The binder covers a mostly helical surface of its target, a MarR family transcriptional regulator from Chitinophaga. Aromatic and aliphatic side chains form a nonpolar patch there, with glutamates and lysines nearby. The binder is a nanobody that meets this surface mainly through CDR2 and CDR3. Every structure and binding outcome described here comes from computer prediction, and none from measurement.

The target sequence is: MEKCVNNFESLQFILQVLGGKWKLHILSILYFGKKRFKELEREIEGISAKMLIKELKDLEAAGIVNRQTFNTVPITVEYSLTTGGLTMKPLLEQMNEWAIKFQQTK

The starting nanobody is: QVQLQESGGGLVMTGGSLRLSCAVSGRTSSKTIIAWFRQAPGKEREFVSGMRWSRGSTYSADSVKDRFTISRDKTKNTVYLQMNSLKPEDTAVYYCAAGPLSLPLLALNSRNYQYWGQGTQVTVSS

Computed backbone of the complex, before any changes:
Amino acid sequence: MEKCVNNFESLQFILQVLGGKWKLHILSILYFGKKRFKELEREIEGISAKMLIKELKDLEAAGIVNRQTFNTVPITVEYSLTTGGLTMKPLLEQMNEWAIKFQQTK
Amino acid sequence: QVQLQESGGGLVMTGGSLRLSCAVSGRTSSKTIIAWFRQAPGKEREFVSGMRWSRGSTYSADSVKDRFTISRDKTKNTVYLQMNSLKPEDTAVYYCAAGPLSLPLLALNSRNYQYWGQGTQVTVSS
């Protein structure tokens, strides 16, 4: 019935969502609202389209990012944080605050 | 280095509009964000809206994103904050700030900005 709490497994999930070169940058942009693929690509220096597609698919599969297609001419595709992804906003704010405070004490 | 000068503040009735200007001069980079902060008496500076100077990407606080629009005119080296549907809670000194910020999330914290204007007062009366 009940699963033992395993802090190592929860930390591994955090790494899967936030780890790597690009995921935090993507989340940082989507923190402020929805974006089209080309807007994300233009904003993230050095990312290839292939890599951005992979990162977005990973975040979508993790339930953090939503991909929505609109029947416009031409077709519009937008990316945003899911309802679950939006719960990360306070966490991202606290991580930023912690990093600033920590670097100022060194 | 970067120099910033705000203008366009003043007194306006609730429901009204104002457009603030921030003249930007000096040396910028691909990472430069120009942002508006505001500070009401007795409160801390809070992020309002910002933009990546080079690419034009914009970021706004949730509390204002339906009412305020940030834009730029690169030929005039100016960033604008169009403020619509103003409320008494918007009363504050508005500051333009600049810094080389690689991640947009860093724009939220005033401590990440190296250059600041002198501020322009916005007063919204009922």

Residues are numbered sequentially along each chain, not by an antibody scheme. At the start, the binder's CDR3 lays Leu103, Pro104, Leu105 and Leu108 across the target's helical stretch from Leu24 to Phe32, while CDR2 faces target Glu43 and Glu45. From the binder's framework, Phe47 rests against target Phe32 and Asp62 forms a salt bridge with target Lys89. Each mutant is made from and compared with the template, meaning the best design so far, which is initially the starting nanobody. All substitutions are in the binder.

The first mutant is Tyr59Lys+Asn112Gln. Tyr59, in CDR2, lies against target Phe32 and hydrogen bonds to target Glu43, while Asn112, in CDR3, only grazes target Asn96 and Ile100. The mutant is predicted to bind far more weakly, and the model finds no reliable placement for it. Lysine could in principle pair with the glutamate, but it lacks a ring to set against the phenylalanine. That loss is a plausible cause, though the two substitutions cannot be separated.

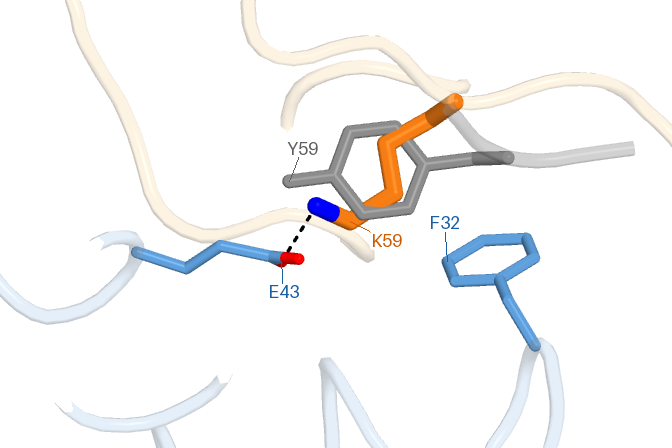
Tyr59Lys is shown with the old side chain in gray, the new one in orange, and target Phe32 and Glu43 in blue. Each close-up shows one of several predicted models, with close polar atoms joined by dashes; some don't hold up in repeat predictions, and the text doesn't count them.

Tyr59Asp+Leu105Phe replaces the same tyrosine along with a CDR3 leucine. Leu105 nestles against target Ser28, Tyr31 and Leu92, and its backbone hydrogen bonds to that serine. By the model, this mutant is much less likely to bind. No trustworthy complex emerges. Aspartate would bring negative charge toward target Glu43, and phenylalanine may be too bulky for the leucine's place, so either could be responsible.

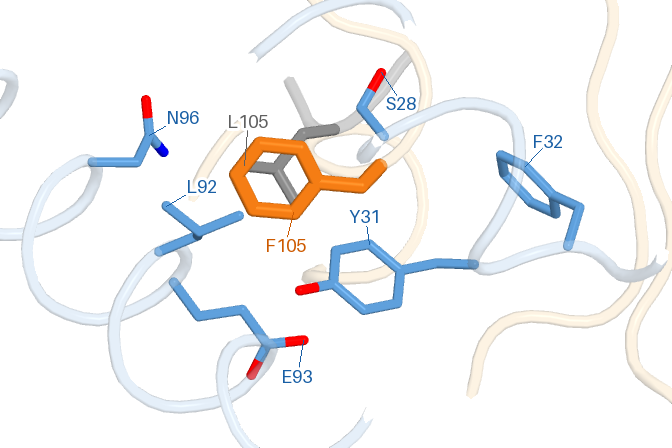
Leu105Phe is shown among target Ser28, Tyr31, Phe32, Leu92, Glu93 and Asn96.

Thr58Asp alters a CDR2 residue in marginal contact with target Lys35. Predicted binding is about the same, and the template is kept. The aspartate also only brushes the lysine. Their charges are complementary, but in this complex they apparently do not meet closely enough to matter.

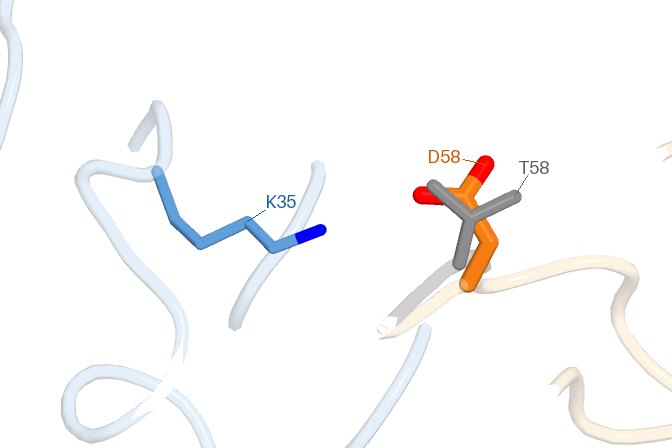
Thr58Asp is shown with target Lys35.

In Ser57Pro+Asn112Phe, both original residues make only light contact: CDR2 Ser57 with target Glu43, and Asn112 with target Asn96 and Ile100. The pair is predicted to bind more weakly. Pro57 now presses against target Glu43 and Phe112 against target Ile100, so the added contacts do not explain the decline. Proline may constrain CDR2 unfavorably, or the large ring may fit awkwardly.

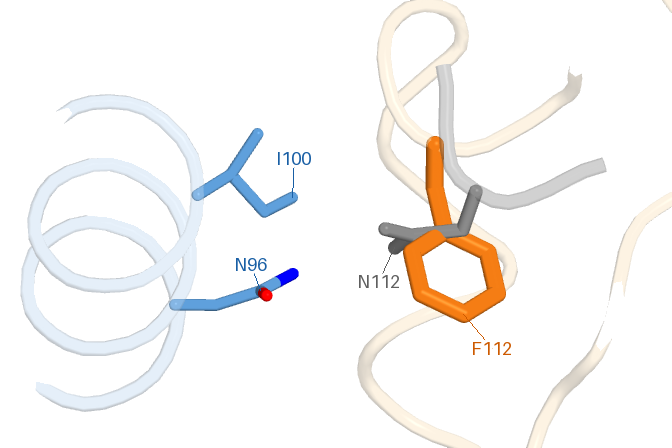
Asn112Phe is shown with target Asn96 and Ile100.

Asn109Val+Asn112Thr replaces two CDR3 asparagines, the first resting on target Ile100 and the second skimming target Asn96 and Ile100. The model finds this mutant about as likely to bind as the template, and it is not carried forward. Val109 keeps the isoleucine contact, while Thr112 has no lasting partner. Elsewhere, binder Leu105 and Arg111 gain packing against target Asn96 and Gln104 respectively, while binder Phe47 and Leu103 lose theirs against target Phe32 and Leu24. The gains and losses may cancel.

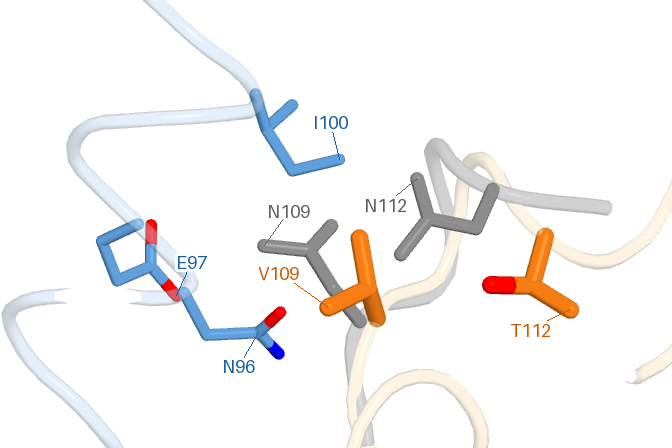
Asn109Val+Asn112Thr is shown with target Asn96, Glu97 and Ile100.

Thr58Ile puts a nonpolar side chain in place of the threonine that grazes target Lys35. Predicted binding hardly moves, so threonine stays. Isoleucine makes the same faint contact, and probably finds little surface to bury itself against.

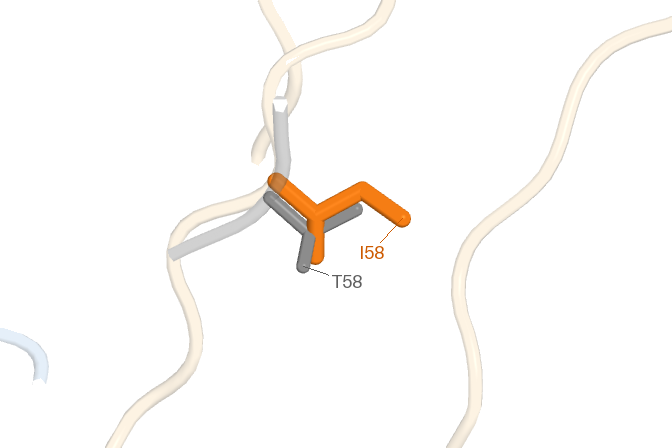
Thr58Ile is shown with no target residue near enough to draw.

Leu106Tyr+Leu108Trp exchanges two CDR3 leucines for aromatic residues. Leu106 just reaches target Asn96, whereas Leu108 sits against target Tyr31 and Phe32. This mutant is predicted to bind much more weakly and cannot be placed on the target with confidence. Aromatic rings can pair well with each other, but tryptophan may need more room than the leucine's site offers. The new tyrosine could also contribute.

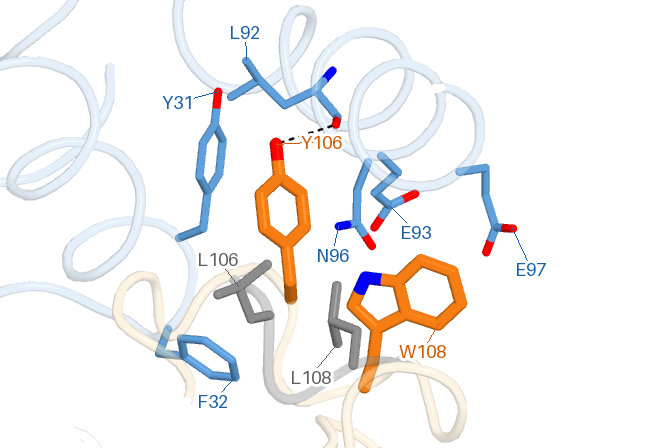
Leu106Tyr+Leu108Trp is shown with target Tyr31, Phe32, Leu92, Glu93, Asn96 and Glu97.

Thr58Glu brings a longer, acidic side chain to the position that lightly touches target Lys35. By the model, binding is about as likely as before, and the template stands. Glutamate forms no salt bridge and remains at the fringe of the lysine, which suggests that extra reach is not enough in this arrangement.

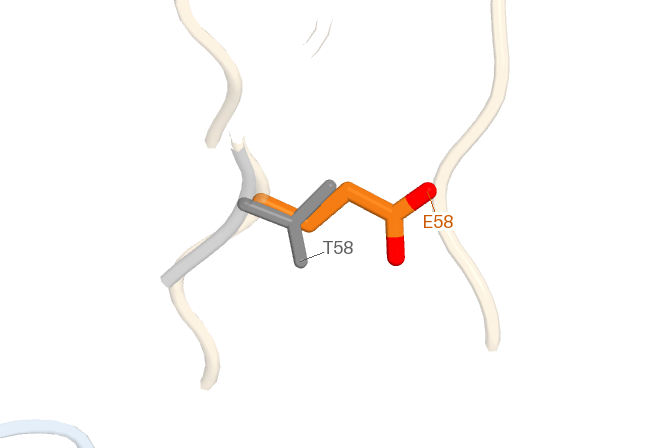
Thr58Glu is shown alone, as no target residue lies close enough to be drawn.

Leu105Pro changes only the leucine that contacts target Ser28, Tyr31 and Leu92 and bonds to the serine through its backbone. The mutant is far less likely to bind, by the model, and has no dependable bound structure. Proline is shorter, lacks a backbone NH and restricts the loop's shape, so it could disturb both the packing and the hydrogen bond.

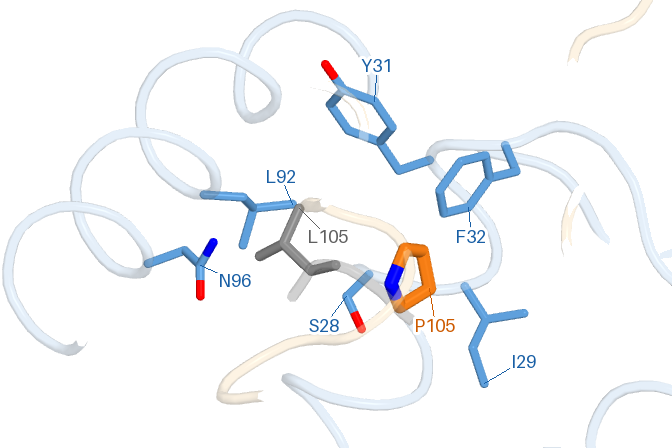
Leu105Pro is shown with target Ser28, Ile29, Tyr31, Phe32, Leu92 and Asn96.

Leu105Lys places a flexible, charged side chain at the same site beside target Ser28, Tyr31 and Leu92. It is predicted to bind far more weakly, with no convincing placement. Lysine keeps an ordinary backbone, so this result points to the side chain itself. Burying a charge in a largely nonpolar site is probably costly.

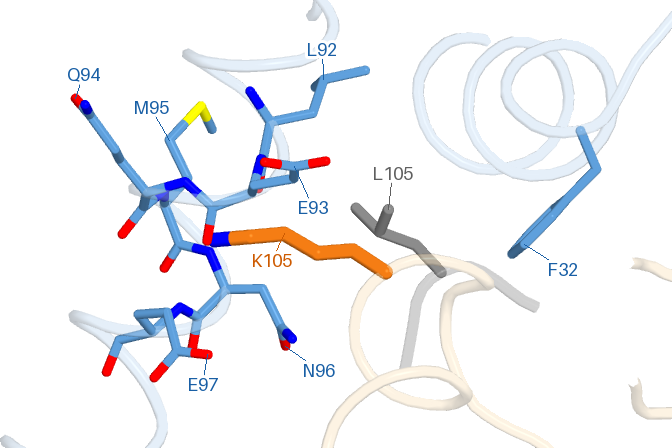
Leu105Lys, laid onto the template's pose, is shown with target Phe32 and Leu92 through Glu97.

Arg55Asn+Pro104Ser involves both loops. Arg55 in CDR2 forms a salt bridge with target Glu45, and Pro104 in CDR3 fits against target Ser28, Ile29 and Phe32. The model makes this mutant less likely to bind. Asn55 only skims target Arg42 and Glu43, Ser104 retains just the contact with target Phe32, and binder Leu105 loses its backbone hydrogen bond to target Ser28. The proline may both supply nonpolar surface and hold its neighbor in position, although its effect is not isolated here.

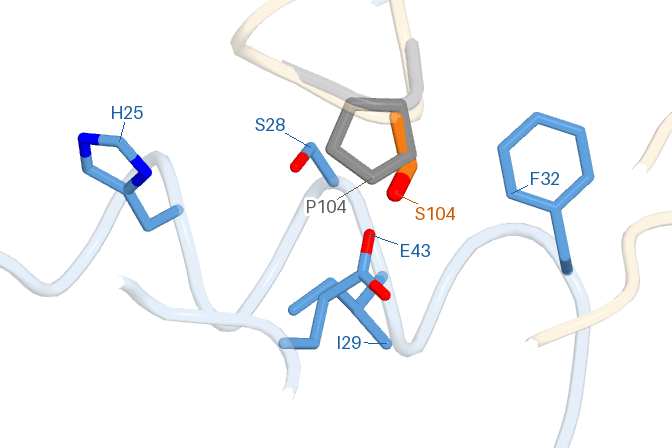
Pro104Ser is shown with target His25, Ser28, Ile29, Phe32 and Glu43.

Arg52Ser shortens a CDR2 residue that has no consistent contact with the target. Predicted binding is essentially unchanged, and arginine is retained. Serine finds no partner either. Binder Leu105 picks up target Asn96, while binder Phe47 and Leu103 lose their packing with target Phe32 and Leu24. Position 52 seems to contribute little in this template.

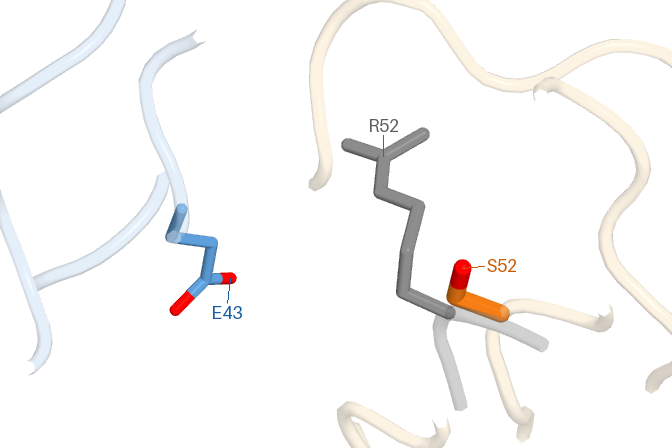
Arg52Ser is shown with target Glu43.

Tyr59Ile changes, by itself, the tyrosine that meets target Phe32 and Glu43. This mutant is predicted to bind far more weakly, and the model cannot settle on a complex. Nonpolar character alone thus appears insufficient. Tyrosine offers a flat ring for the phenylalanine and a hydroxyl for the glutamate, and isoleucine has neither.

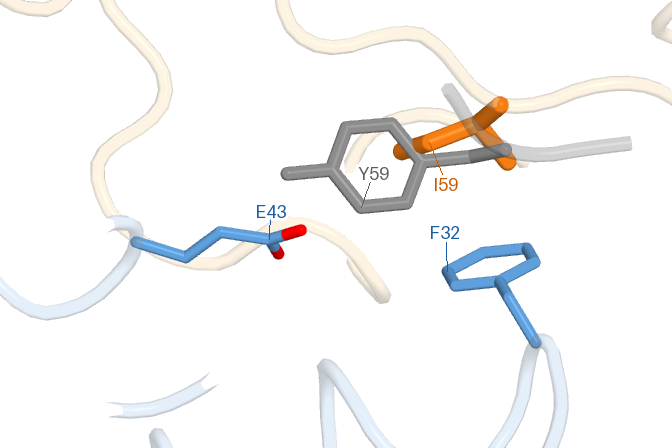
Tyr59Ile is shown with target Phe32 and Glu43.

Tyr59Pro+Leu103Tyr combines a substitution at that tyrosine with one at CDR3 Leu103, which lies against target Leu24 and His25. Binding becomes much less likely, by the model, and no reliable contacts can be read. Losing Tyr59 could be enough, given Tyr59Ile, so the mutant says little about what position 103 tolerates.

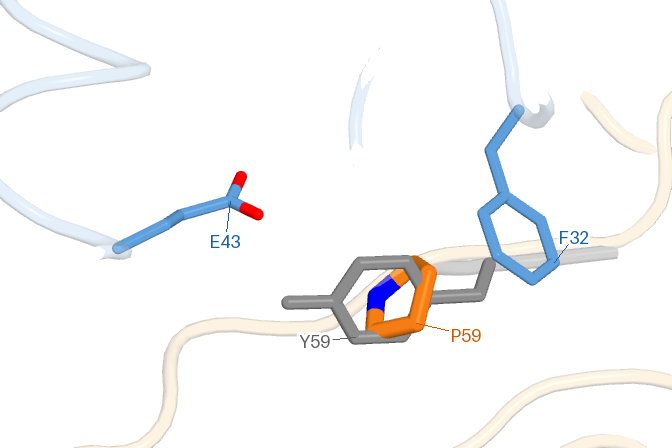
Tyr59Pro is shown with target Phe32 and Glu43.

Leu108Tyr+Asn109Phe changes adjacent CDR3 residues, of which Leu108 touches target Tyr31 and Phe32 and Asn109 touches target Ile100. The mutant is predicted to bind much more weakly, and its position on the target is uncertain. Crowding by the rings is a reasonable guess. Both mutants with an aromatic residue at 108 fare poorly, but each carries a second substitution.

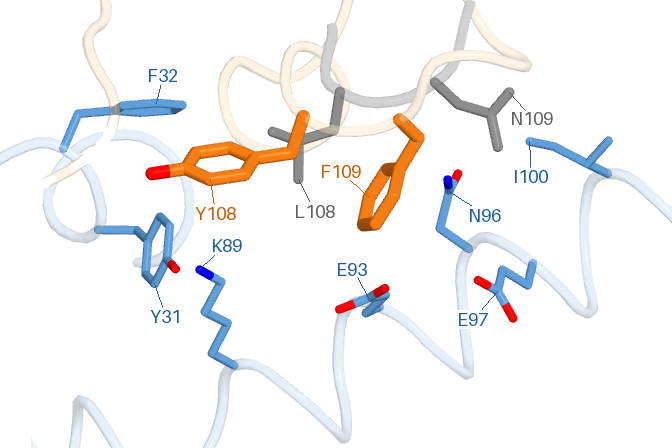
Leu108Tyr+Asn109Phe is shown with target Tyr31, Phe32, Lys89, Glu93, Asn96, Glu97 and Ile100.

Ser30Arg lies in CDR1, where the serine makes glancing contact with target Glu45. The likelihood of binding stays about level, by the model, and the substitution is not kept. Arg30 does form a salt bridge with the glutamate. At the edge of an interface, such a pair may gain little over the interactions each charge already has with water.

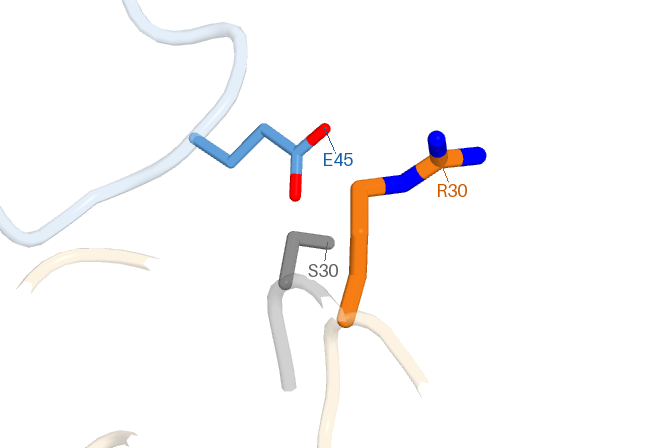
Ser30Arg is shown with target Glu45.

Ser30Asn sets a neutral amide at the same position near target Glu45. It is predicted to bind about as tightly as the template, which remains in place. Asn30 hydrogen bonds to the glutamate, again suggesting that a polar contact with this target residue is worth little.

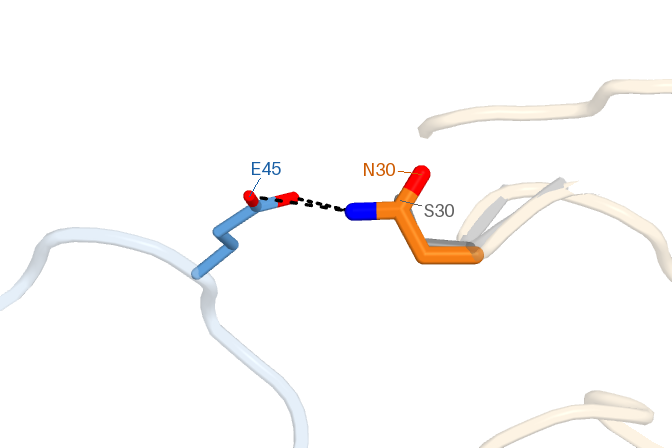
Ser30Asn is shown with target Glu45.

Arg55Thr+Asn112Leu replaces the arginine paired with target Glu45 and the asparagine that grazes target Asn96 and Ile100. This mutant is predicted to bind more tightly and becomes the template. Thr55 rests against target Arg42 and hydrogen bonds to target Glu43, and Leu112 packs against target Ile100. Binder Arg52, previously without a partner, now forms a salt bridge with target Glu43. The shorter residue at 55 may let CDR2 settle around that glutamate, while leucine suits the nonpolar isoleucine. Neither substitution can be credited alone, and the earlier Phe112 mutant shows that reaching target Ile100 does not guarantee a gain.

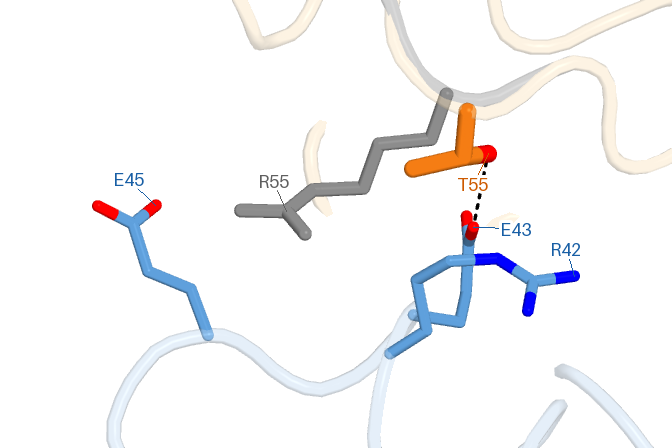
Arg55Thr is shown with target Arg42, Glu43 and Glu45.

Thr58Asp is now made on the template carrying Arg55Thr+Asn112Leu, in which Thr58 has a backbone hydrogen bond to target Lys35. By the model, the mutant is more likely to bind, and it is carried forward. Asp58 keeps the backbone bond and adds a salt bridge to the lysine, and binder Tyr59 now leans on that lysine too. The same substitution makes no appreciable difference in the starting nanobody. The likely explanation is that CDR2 now sits where the carboxylate can reach its partner.

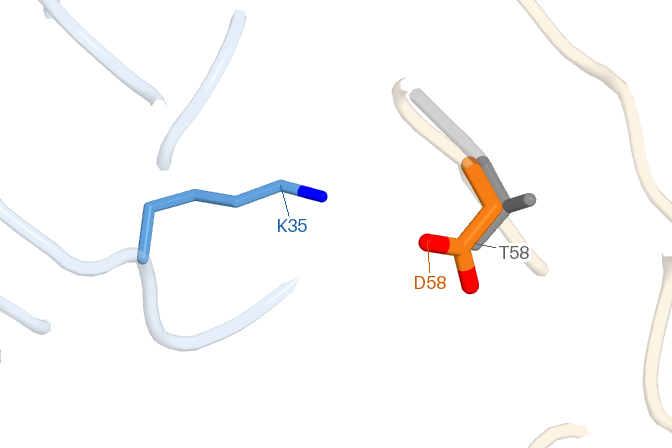
Thr58Asp is shown beside target Lys35.

The best design overall is Arg55Thr+Thr58Asp+Asn112Leu. It is predicted to bind far more tightly than the starting nanobody, and its interface is modelled with confidence.

Its sequence is: QVQLQESGGGLVMTGGSLRLSCAVSGRTSSKTIIAWFRQAPGKEREFVSGMRWSTGSDYSADSVKDRFTISRDKTKNTVYLQMNSLKPEDTAVYYCAAGPLSLPLLALNSRLYQYWGQGTQVTVSS

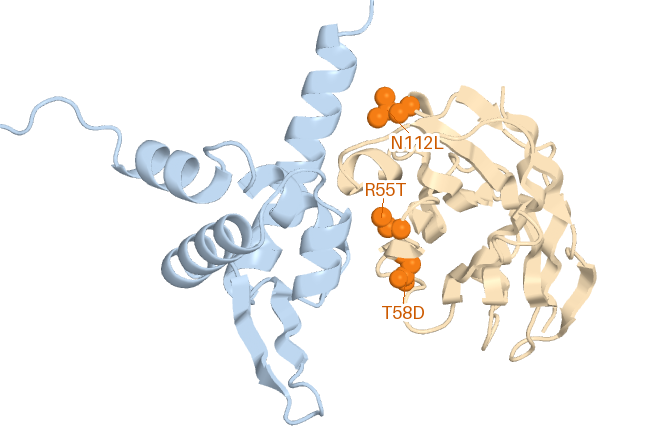
The whole final complex is shown with the target in pale blue, the binder in pale orange, and the side chains that differ from the start as orange spheres.

Against this target, the predictions favor a nonpolar CDR3 of moderate bulk, with binder Leu103, Pro104, Leu105 and Leu108 covering the patch around target Ser28, Tyr31 and Phe32. They also favor tyrosine at binder position 59, where it links target Phe32 and Glu43. The evidence is firmest for Leu105 and Tyr59, where single substitutions sharply weaken predicted binding. Support for the others comes from their contacts and from double mutants.

Around that core, the predictions favor a polar CDR2 matched to target Glu43 and Lys35. Binder Arg52, Thr55 and Ser57 engage the glutamate, and aspartate at 58 pairs with the lysine once the loop is within reach, so a substitution that is neutral on one template can be worth repeating on the next. Leucine at binder position 112, against target Ile100, is favored in combination with Thr55. Added polar contacts with target Glu45 bring no clear predicted benefit. The changes to avoid, by the model, are replacing binder Tyr59 and putting lysine or proline at 105, and, less certainly, giving up Pro104 or introducing large aromatic side chains along the contacting face of CDR3.